Student: The target is a transcription regulator AsnC/Lrp ligand binding domain-containing protein: MPVLAFIFIECTVGKAKDVAKKIAKISGVRISHAVTGAYDTIALIEAPDVNALGTTVVSKIQAVPGVLRTSTNVVVE

The starting design is an antibody Fv: VH: QVQLVESGGGVVRPGRSLRLSCAASGFTFSDYEMNWVRQAPGKGLEWVAYIGDEGSFSYYRDSVKGRFTISRDDSKNTLYLQMNSLRTEDTAVYYCARVLGYDERLETPTYAMDVWGLGTTVTVSS VL: DIVMTQSPLSLSVTPGEPASISCRSSQSVLFLGIVNDLDWYLQKPGHSPQLLIYLGSNRFSGVPDRFSGSGSGTEYTLKISRVEAEDVGVYYCMQDYRTPFTFGQGTKLEIK

Predicted complex (target, then binder):
Amino acid sequence: MPVLAFIFIECTVGKAKDVAKKIAKISGVRISHAVTGAYDTIALIEAPDVNALGTTVVSKIQAVPGVLRTSTNVVVE
Amino acid sequence: QVQLVESGGGVVRPGRSLRLSCAASGFTFSDYEMNWVRQAPGKGLEWVAYIGDEGSFSYYRDSVKGRFTISRDDSKNTLYLQMNSLRTEDTAVYYCARVLGYDERLETPTYAMDVWGLGTTVTVSS
Amino acid sequence: DIVMTQSPLSLSVTPGEPASISCRSSQSVLFLGIVNDLDWYLQKPGHSPQLLIYLGSNRFSGVPDRFSGSGSGTEYTLKISRVEAEDVGVYYCMQDYRTPFTFGQGTKLEIK
């Protein structure tokens, strides 16, 4: 029933760890870590459905200071 | 003094409605996810519904989905459970419970319930 | 739905002796191979439930260190190293891995 998604996050230079900590406290976020590579932070989020995932969890992530861009990757089984 | 106090229970006939309230005090209510949990007479605990902080989204057990609505009014520090189309199997003590949430020390979220109310009794019978 | 099965359902213990309660889930509640989404509650007679252990093994604030939780995946155990009179009540495990969240049937602990 619940939907899982990986959110790949591009952050302002030097903000990845701060962004990861703030995102970890959002309802629906199961994991949030600063990473190396093409993106700066990766989160795993959970919501009741795809609509709630986009309108409540992803929107709250995007509002965190230091988030530049996000890419939502819904888990398919 | 963190505290949750339920009210609104009573005796009603099947098919009727009740609205339960849970008044929160001693903490920043809007920061916390909440559950309703019930316990039928002489029986175990049964999770009923969940609501996210600031009313972000909700989950329900299947047997109440479509009949019960969990909601919150953060300006009044109050959690609600609107119970429509009540059935005899809904007879129970209803607890509101605060979700612990993100644990800073363990750096991990949990749905464990660290604060429970005293409960309010709902009896559905003729 | 994930079914949680507790064993035993009733336990009579001499004060000062250890007690052990088992909780088995119908499927794994170990999230991503690392997070045990399993909690333990105590409901004392005439009272609301209270949290004892969360995330499998972590004692909640104020819970005596004679209580410990262990296990992983589908099998979890609550242990009381030396049972005291105030430990009387019904113990419940609960999984919060996936909705609907579900409790075990309860284990009643009594003093003999």

How does it sit on the target?

Tutor: All structures and outcomes here are computed predictions, not measurements. Numbering runs sequentially along each chain. In CDR-H2, VH Phe57 and Tyr59 rest against the target's Pro48 loop, while VH Asp53 reaches target Ser27 and Lys60. In CDR-H3, VH Tyr102 and Glu104 meet the target helix carrying Lys25. In CDR-L1, VL Phe31 and Leu32 cover a strand surface around target Ile31, and VL Asp37 pairs with target Arg30. This is our first parent sequence, the best design so far, against which a candidate is judged.

Student: How does binding shift, if at all, with VH Y102W + VL F31R?

Tutor: Predicted binding shifts sharply downward. VH Tyr102 lies against target Ala24 and Lys25, and VL Phe31 against target Arg30, Ile31 and Leu44. The candidate cannot be placed reliably. Arginine may suit that greasy, positively charged patch poorly, but the bulkier tryptophan could also contribute.

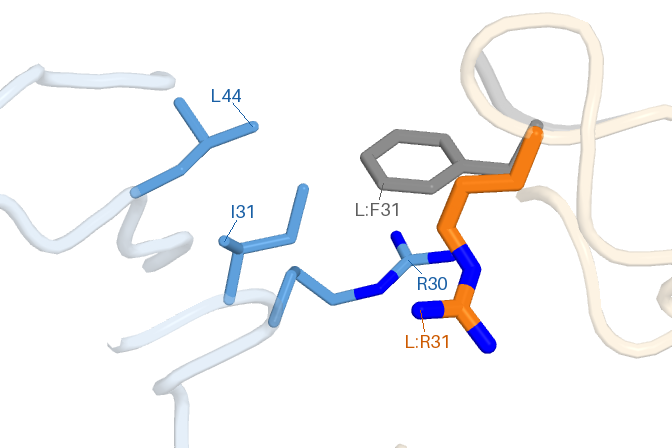
VL F31R, overlaid on the parent pose near target Arg30, Ile31 and Leu44, with the old side chain gray, the new one orange and target residues blue. Each close-up shows one of several predicted models, with close polar atoms joined by dashes; a bond that most other predictions lack is treated as absent in the text.

Student: Summarise the consequence of VH F57P + P109L.

Tutor: Greatly reduced binding is predicted. VH Phe57 touches target Gly28, Pro48 and Val57, and VH Pro109 touches target Arg30. No dependable pose emerges afterward. Adding one proline and removing another could reshape both loops.

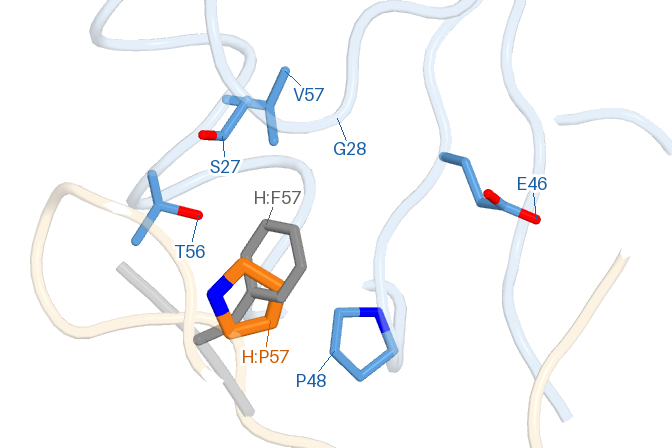
VH F57P, overlaid on the parent pose near target Gly28, Pro48 and Val57.

Student: I only have budget for improvements. Does VH Y50H + Y102S qualify?

Tutor: It doesn't; predicted binding drops steeply. VH Tyr50 only grazes target Ser27, whereas VH Tyr102 covers part of the target helix. Serine is probably too short to do the same, but the new pose is uncertain and neither substitution is isolated.

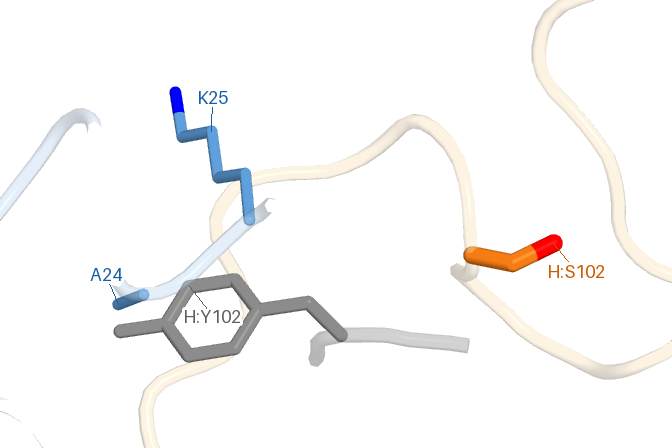
VH Y102S, overlaid on the parent pose near target Ala24 and Lys25.

Student: Does VH F57V strengthen the hold on the target?

Tutor: No, modelled binding gets much weaker, with no trustworthy pose. This single substitution shows that VH Phe57 matters. Valine is also hydrophobic, so the ring's reach and flat face against target Pro48 are probably what count.

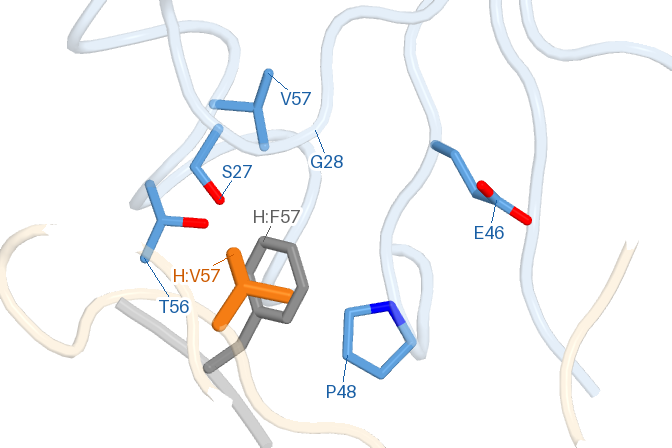
VH F57V near target Gly28, Pro48 and Val57.

Student: Tell me whether VH F57H + Y111F affects binding.

Tutor: It seems to: predicted binding weakens greatly, and the placement is unresolved. Histidine puts a smaller, more polar ring where VH Phe57 meets target Pro48. VH Tyr111 only brushes target Glu46, though losing its hydroxyl may matter too.

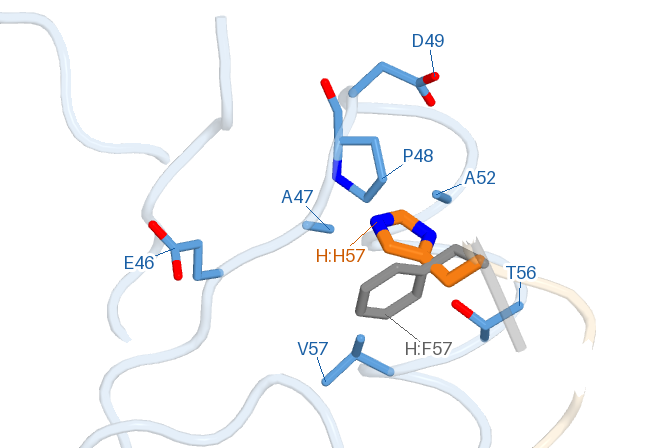
VH F57H, overlaid on the parent pose near target Glu46, Pro48 and Val57.

Student: Which way, if any, does binding move with VH D53L?

Tutor: Strongly upward in the prediction, and this becomes the parent sequence. VH Asp53 has a hydrogen bond to target Ser27 and a salt bridge to target Lys60. Leucine bonds to that serine through its backbone, and VH Glu54 takes over the lysine. VH Glu33 also gains a hydrogen bond to target Ser27, and VH Ser56 meets target Thr56. Removing one acid from a cluster may let its neighbours settle better.

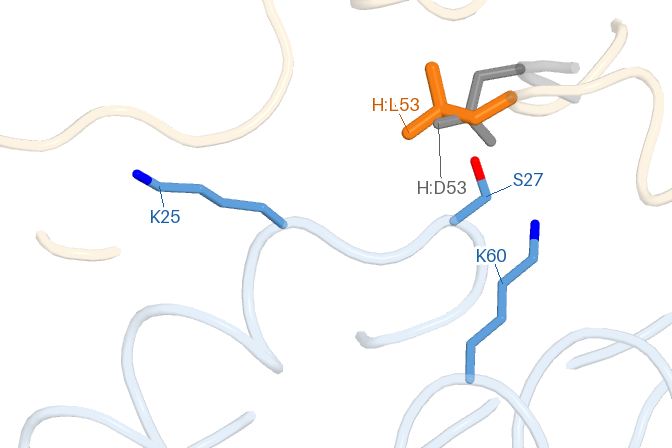
VH D53L near target Lys25, Ser27 and Lys60.

Student: What is the consequence of VH G52A + Y111R?

Tutor: Enhanced predicted binding, so both enter the parent sequence. VH Tyr111 has no lasting contact, whereas arginine forms a salt bridge with target Glu46 and lies against target Arg30 despite their like charges. VH Ala52, like the glycine, only skims target Ser27. Elsewhere, VH Leu53 gains packing against target Ser27 and VH Tyr102 against target Lys21, while VH Phe57 leaves target Gly28. The salt bridge is a plausible cause, but alanine might also steady its loop.

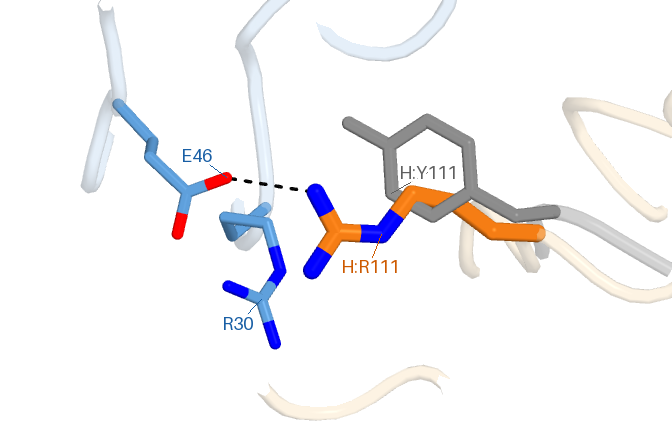
VH Y111R near target Arg30 and Glu46.

Student: Does VH F57V + R111L qualify for my budget?

Tutor: It doesn't; computed binding falls a long way. Valine still touches target Pro48 and trades target Ser27 for Thr56, but leucine gives up the salt bridge to target Glu46. VH Leu53, Tyr59 and Tyr102 also lose some packing, suggesting a wider loosening.

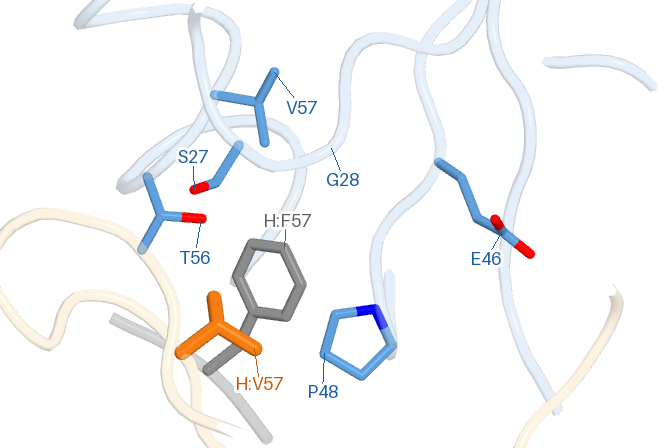
VH F57V near target Ser27, Pro48 and Thr56.

Student: Does VL F31L + V35I strengthen the hold?

Tutor: Yes, it strengthens predicted binding, and both join the parent sequence. VL Leu31 keeps the phenylalanine's contacts with target Arg30, Ile31 and Leu44. VL Ile35 packs against target Ile31, which valine scarcely reaches. VL Leu32 adds target Phe6, and VH Tyr59 picks up target Ala47. Together, the aliphatic side chains seem to fit this hydrophobic patch more closely.

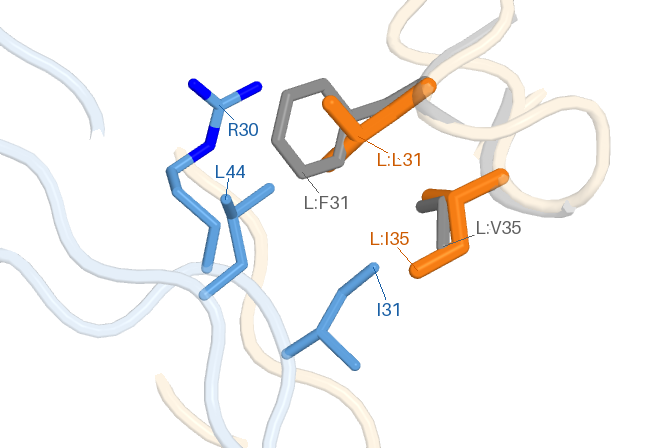
VL F31L + V35I near target Arg30, Ile31 and Leu44.

Student: Does VH Y102E + R111E affect binding?

Tutor: It seems to: modelled binding weakens severely, leaving no credible pose. The ring against the target helix is gone, and an acid replaces the partner of target Glu46, probably turning attraction into repulsion.

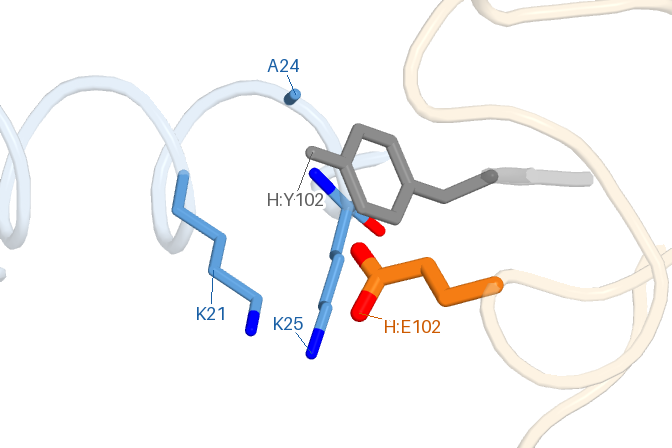
VH Y102E, overlaid on the parent pose near target Lys21, Ala24 and Lys25.

Student: How does binding shift with VH Y50T + Y102E?

Tutor: It is predicted to shift downward. VH Glu102 forms a salt bridge with target Lys25 but lacks the tyrosine's packing against target Lys21 and Ala24, and VH Glu104 loses its bridges to both lysines. VH Thr50 also drops a faint contact with target Ser27. The new acid may merely displace an existing charge partner.

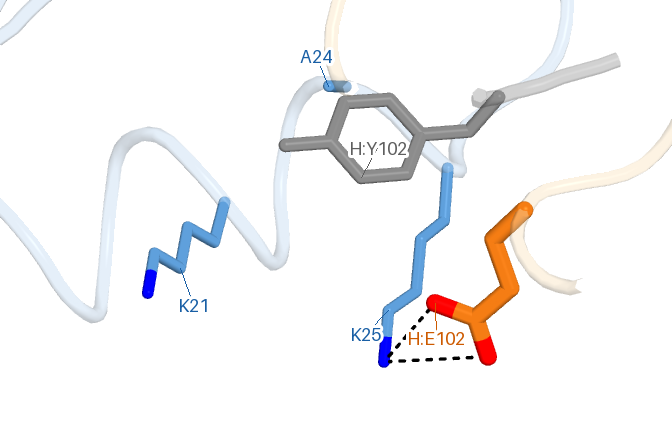
VH Y102E near target Lys21, Ala24 and Lys25.

Student: Sum up the effect of VL I35L.

Tutor: Essentially unaltered binding is expected, so the parent sequence stays. Both isomers rest against target Ile31, which apparently tolerates either branching pattern.

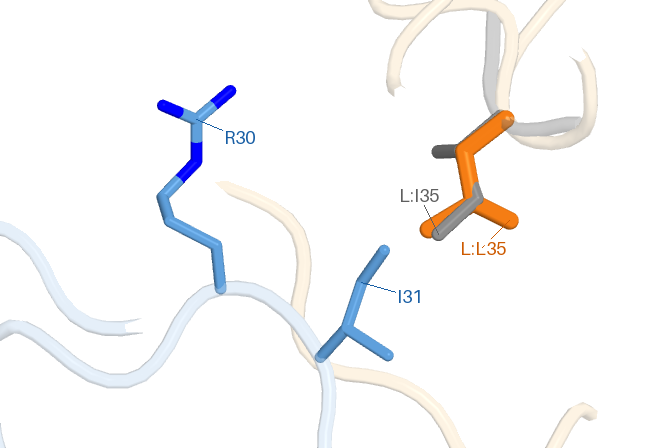
VL I35L near target Arg30 and Ile31.

Student: Is VH Y59L + P109F worth my budget?

Tutor: It isn't; predicted binding goes far down. VH Tyr59 spans target Pro2, Ala47 and Pro48, while leucine meets target Met1 and Pro48. VH Phe109 keeps the proline's contact with target Arg30 and adds backbone hydrogen bonds to it. However, the binder moves, and despite new contacts with target Met1 and His33, VH Tyr102 loses target Lys21 and Lys25. The gains apparently fail to repay the disturbed fit.

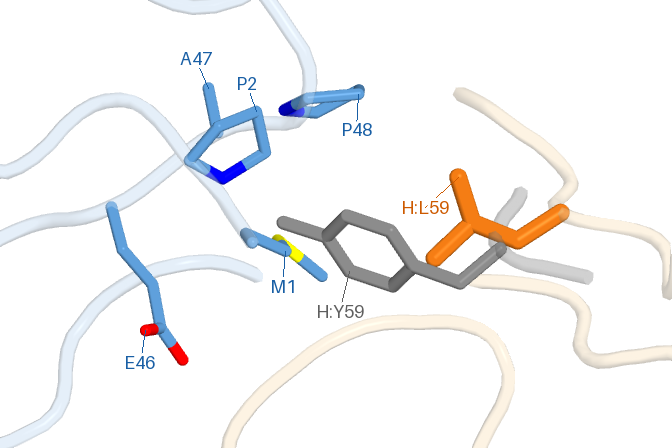
VH Y59L near target Met1, Pro2, Ala47 and Pro48.

Student: Does VH E54G + VL I35V tighten the hold?

Tutor: No, computed binding stays roughly level, and the parent sequence is kept. Glycine loses the salt bridge to target Lys60, while valine still contacts target Ile31. That bridge seems dispensable, as charge pairs competing with water often are.

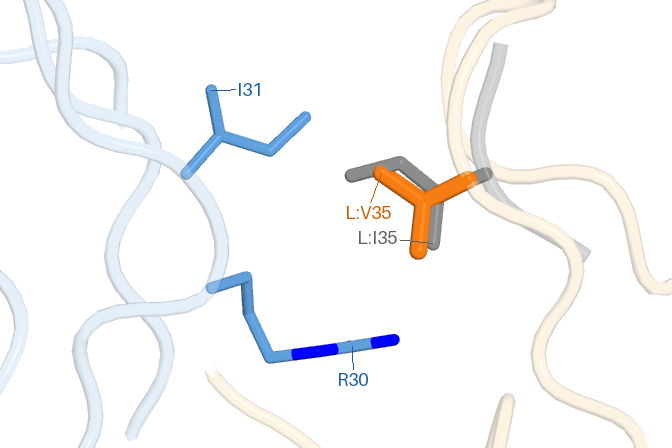
VL I35V near target Arg30 and Ile31.

Student: Tell me whether VL L31G + L32D makes a difference.

Tutor: It seems to: predicted binding weakens. Glycine loses the hold VL Leu31 has on target Arg30, Ile31 and Leu44. VL Asp32 keeps target Ile31 but loses target Phe6 and Leu44, and VL Ile35 comes away too. A missing side chain and a charged one probably cover this nonpolar surface poorly.

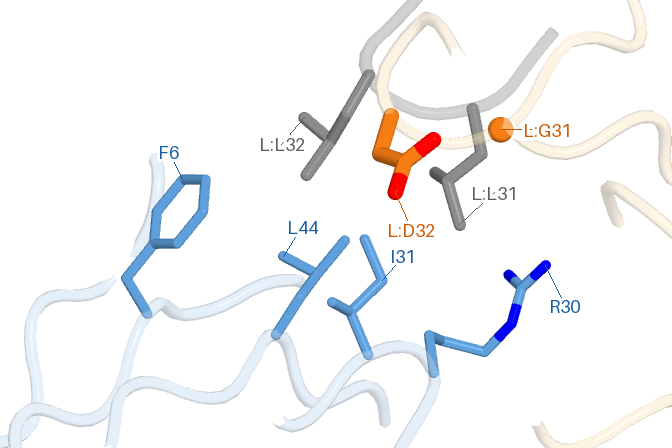
VL L31G + L32D near target Phe6, Arg30, Ile31 and Leu44.

Student: Does binding shift with VL Y97V?

Tutor: It doesn't shift appreciably in the prediction, so tyrosine stays. This CDR-L3 position hydrogen bonds to target Arg30 through its backbone, which valine does as well.

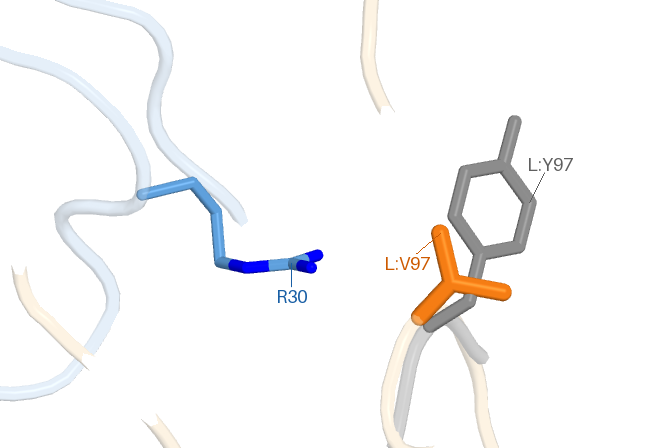
VL Y97V near target Arg30.

Student: Summarise what VH S56Y does.

Tutor: Predicted binding is about the same, and serine stays. VH Ser56 touches target Thr56. Tyrosine also reaches target Ser27 and Lys60 and hydrogen bonds to the backbone of target Ser27. The contacts don't explain why this brings no gain.

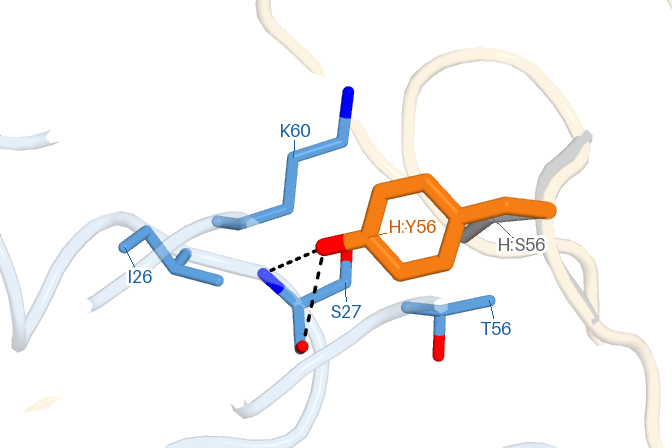
VH S56Y near target Ser27, Thr56 and Lys60.

Student: Does VH F57S + VL L32S qualify as an improvement?

Tutor: It doesn't; expected binding goes down. VH Ser57 keeps target Pro48 but loses target Ser27. VL Ser32 loses target Phe6 and hardly reaches target Ile31 and Leu44, while VH Tyr59 slips off target Ala47. Small polar side chains probably leave both patches underfilled.

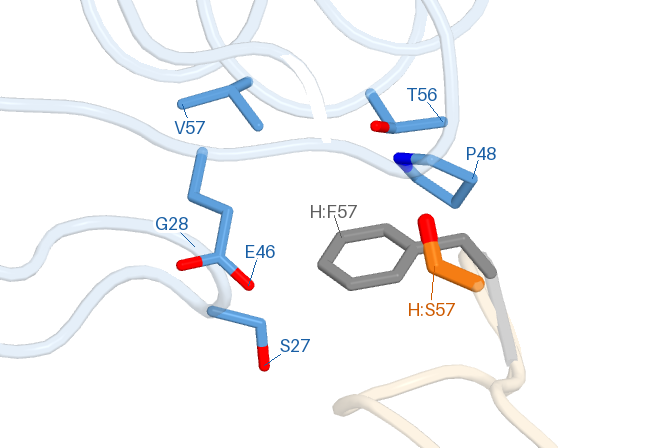
VH F57S near target Ser27 and Pro48.

Student: Which design ranks highest overall?

Tutor: The one carrying VH G52A + D53L + Y111R and VL F31L + V35I. Its predicted binding is far better than the starting design's, and its interface is modelled with confidence. Its sequence is: VH: QVQLVESGGGVVRPGRSLRLSCAASGFTFSDYEMNWVRQAPGKGLEWVAYIALEGSFSYYRDSVKGRFTISRDDSKNTLYLQMNSLRTEDTAVYYCARVLGYDERLETPTRAMDVWGLGTTVTVSS VL: DIVMTQSPLSLSVTPGEPASISCRSSQSVLLLGIINDLDWYLQKPGHSPQLLIYLGSNRFSGVPDRFSGSGSGTEYTLKISRVEAEDVGVYYCMQDYRTPFTFGQGTKLEIK

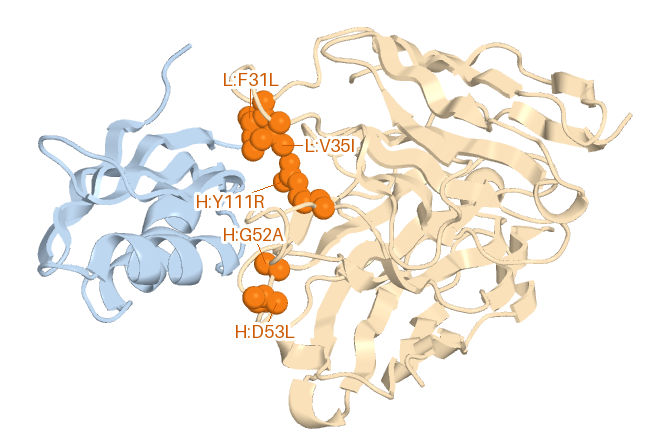
The whole final complex, with the target pale blue, the binder pale orange and side chains that differ from the start as orange spheres.

Student: So what does this target want from a binder?

Tutor: The predictions favor aromatic rings on the target's Pro48 loop and Lys25 helix: VH Phe57 most clearly, with VH Tyr59 and Tyr102 supported only by paired substitutions. They favor leucine over aspartate at VH 53, beside target Ser27, and hydrophobic cover from VL Leu31 and Leu32 around target Ile31 and Leu44. VH Arg111, opposite target Glu46, is favored together with VH Ala52. The best design also keeps VH Glu104 by the target's helix lysines, and VL Asp37 and VH Pro109 by target Arg30.

VL 35 accepts several aliphatic side chains, and VH 54, VH 56 and VL 97 tolerate the substitutions tried. The predictions argue against shrinking the key rings, putting small polar or charged residues on the hydrophobic patch, and adding contacts at the expense of the overall fit.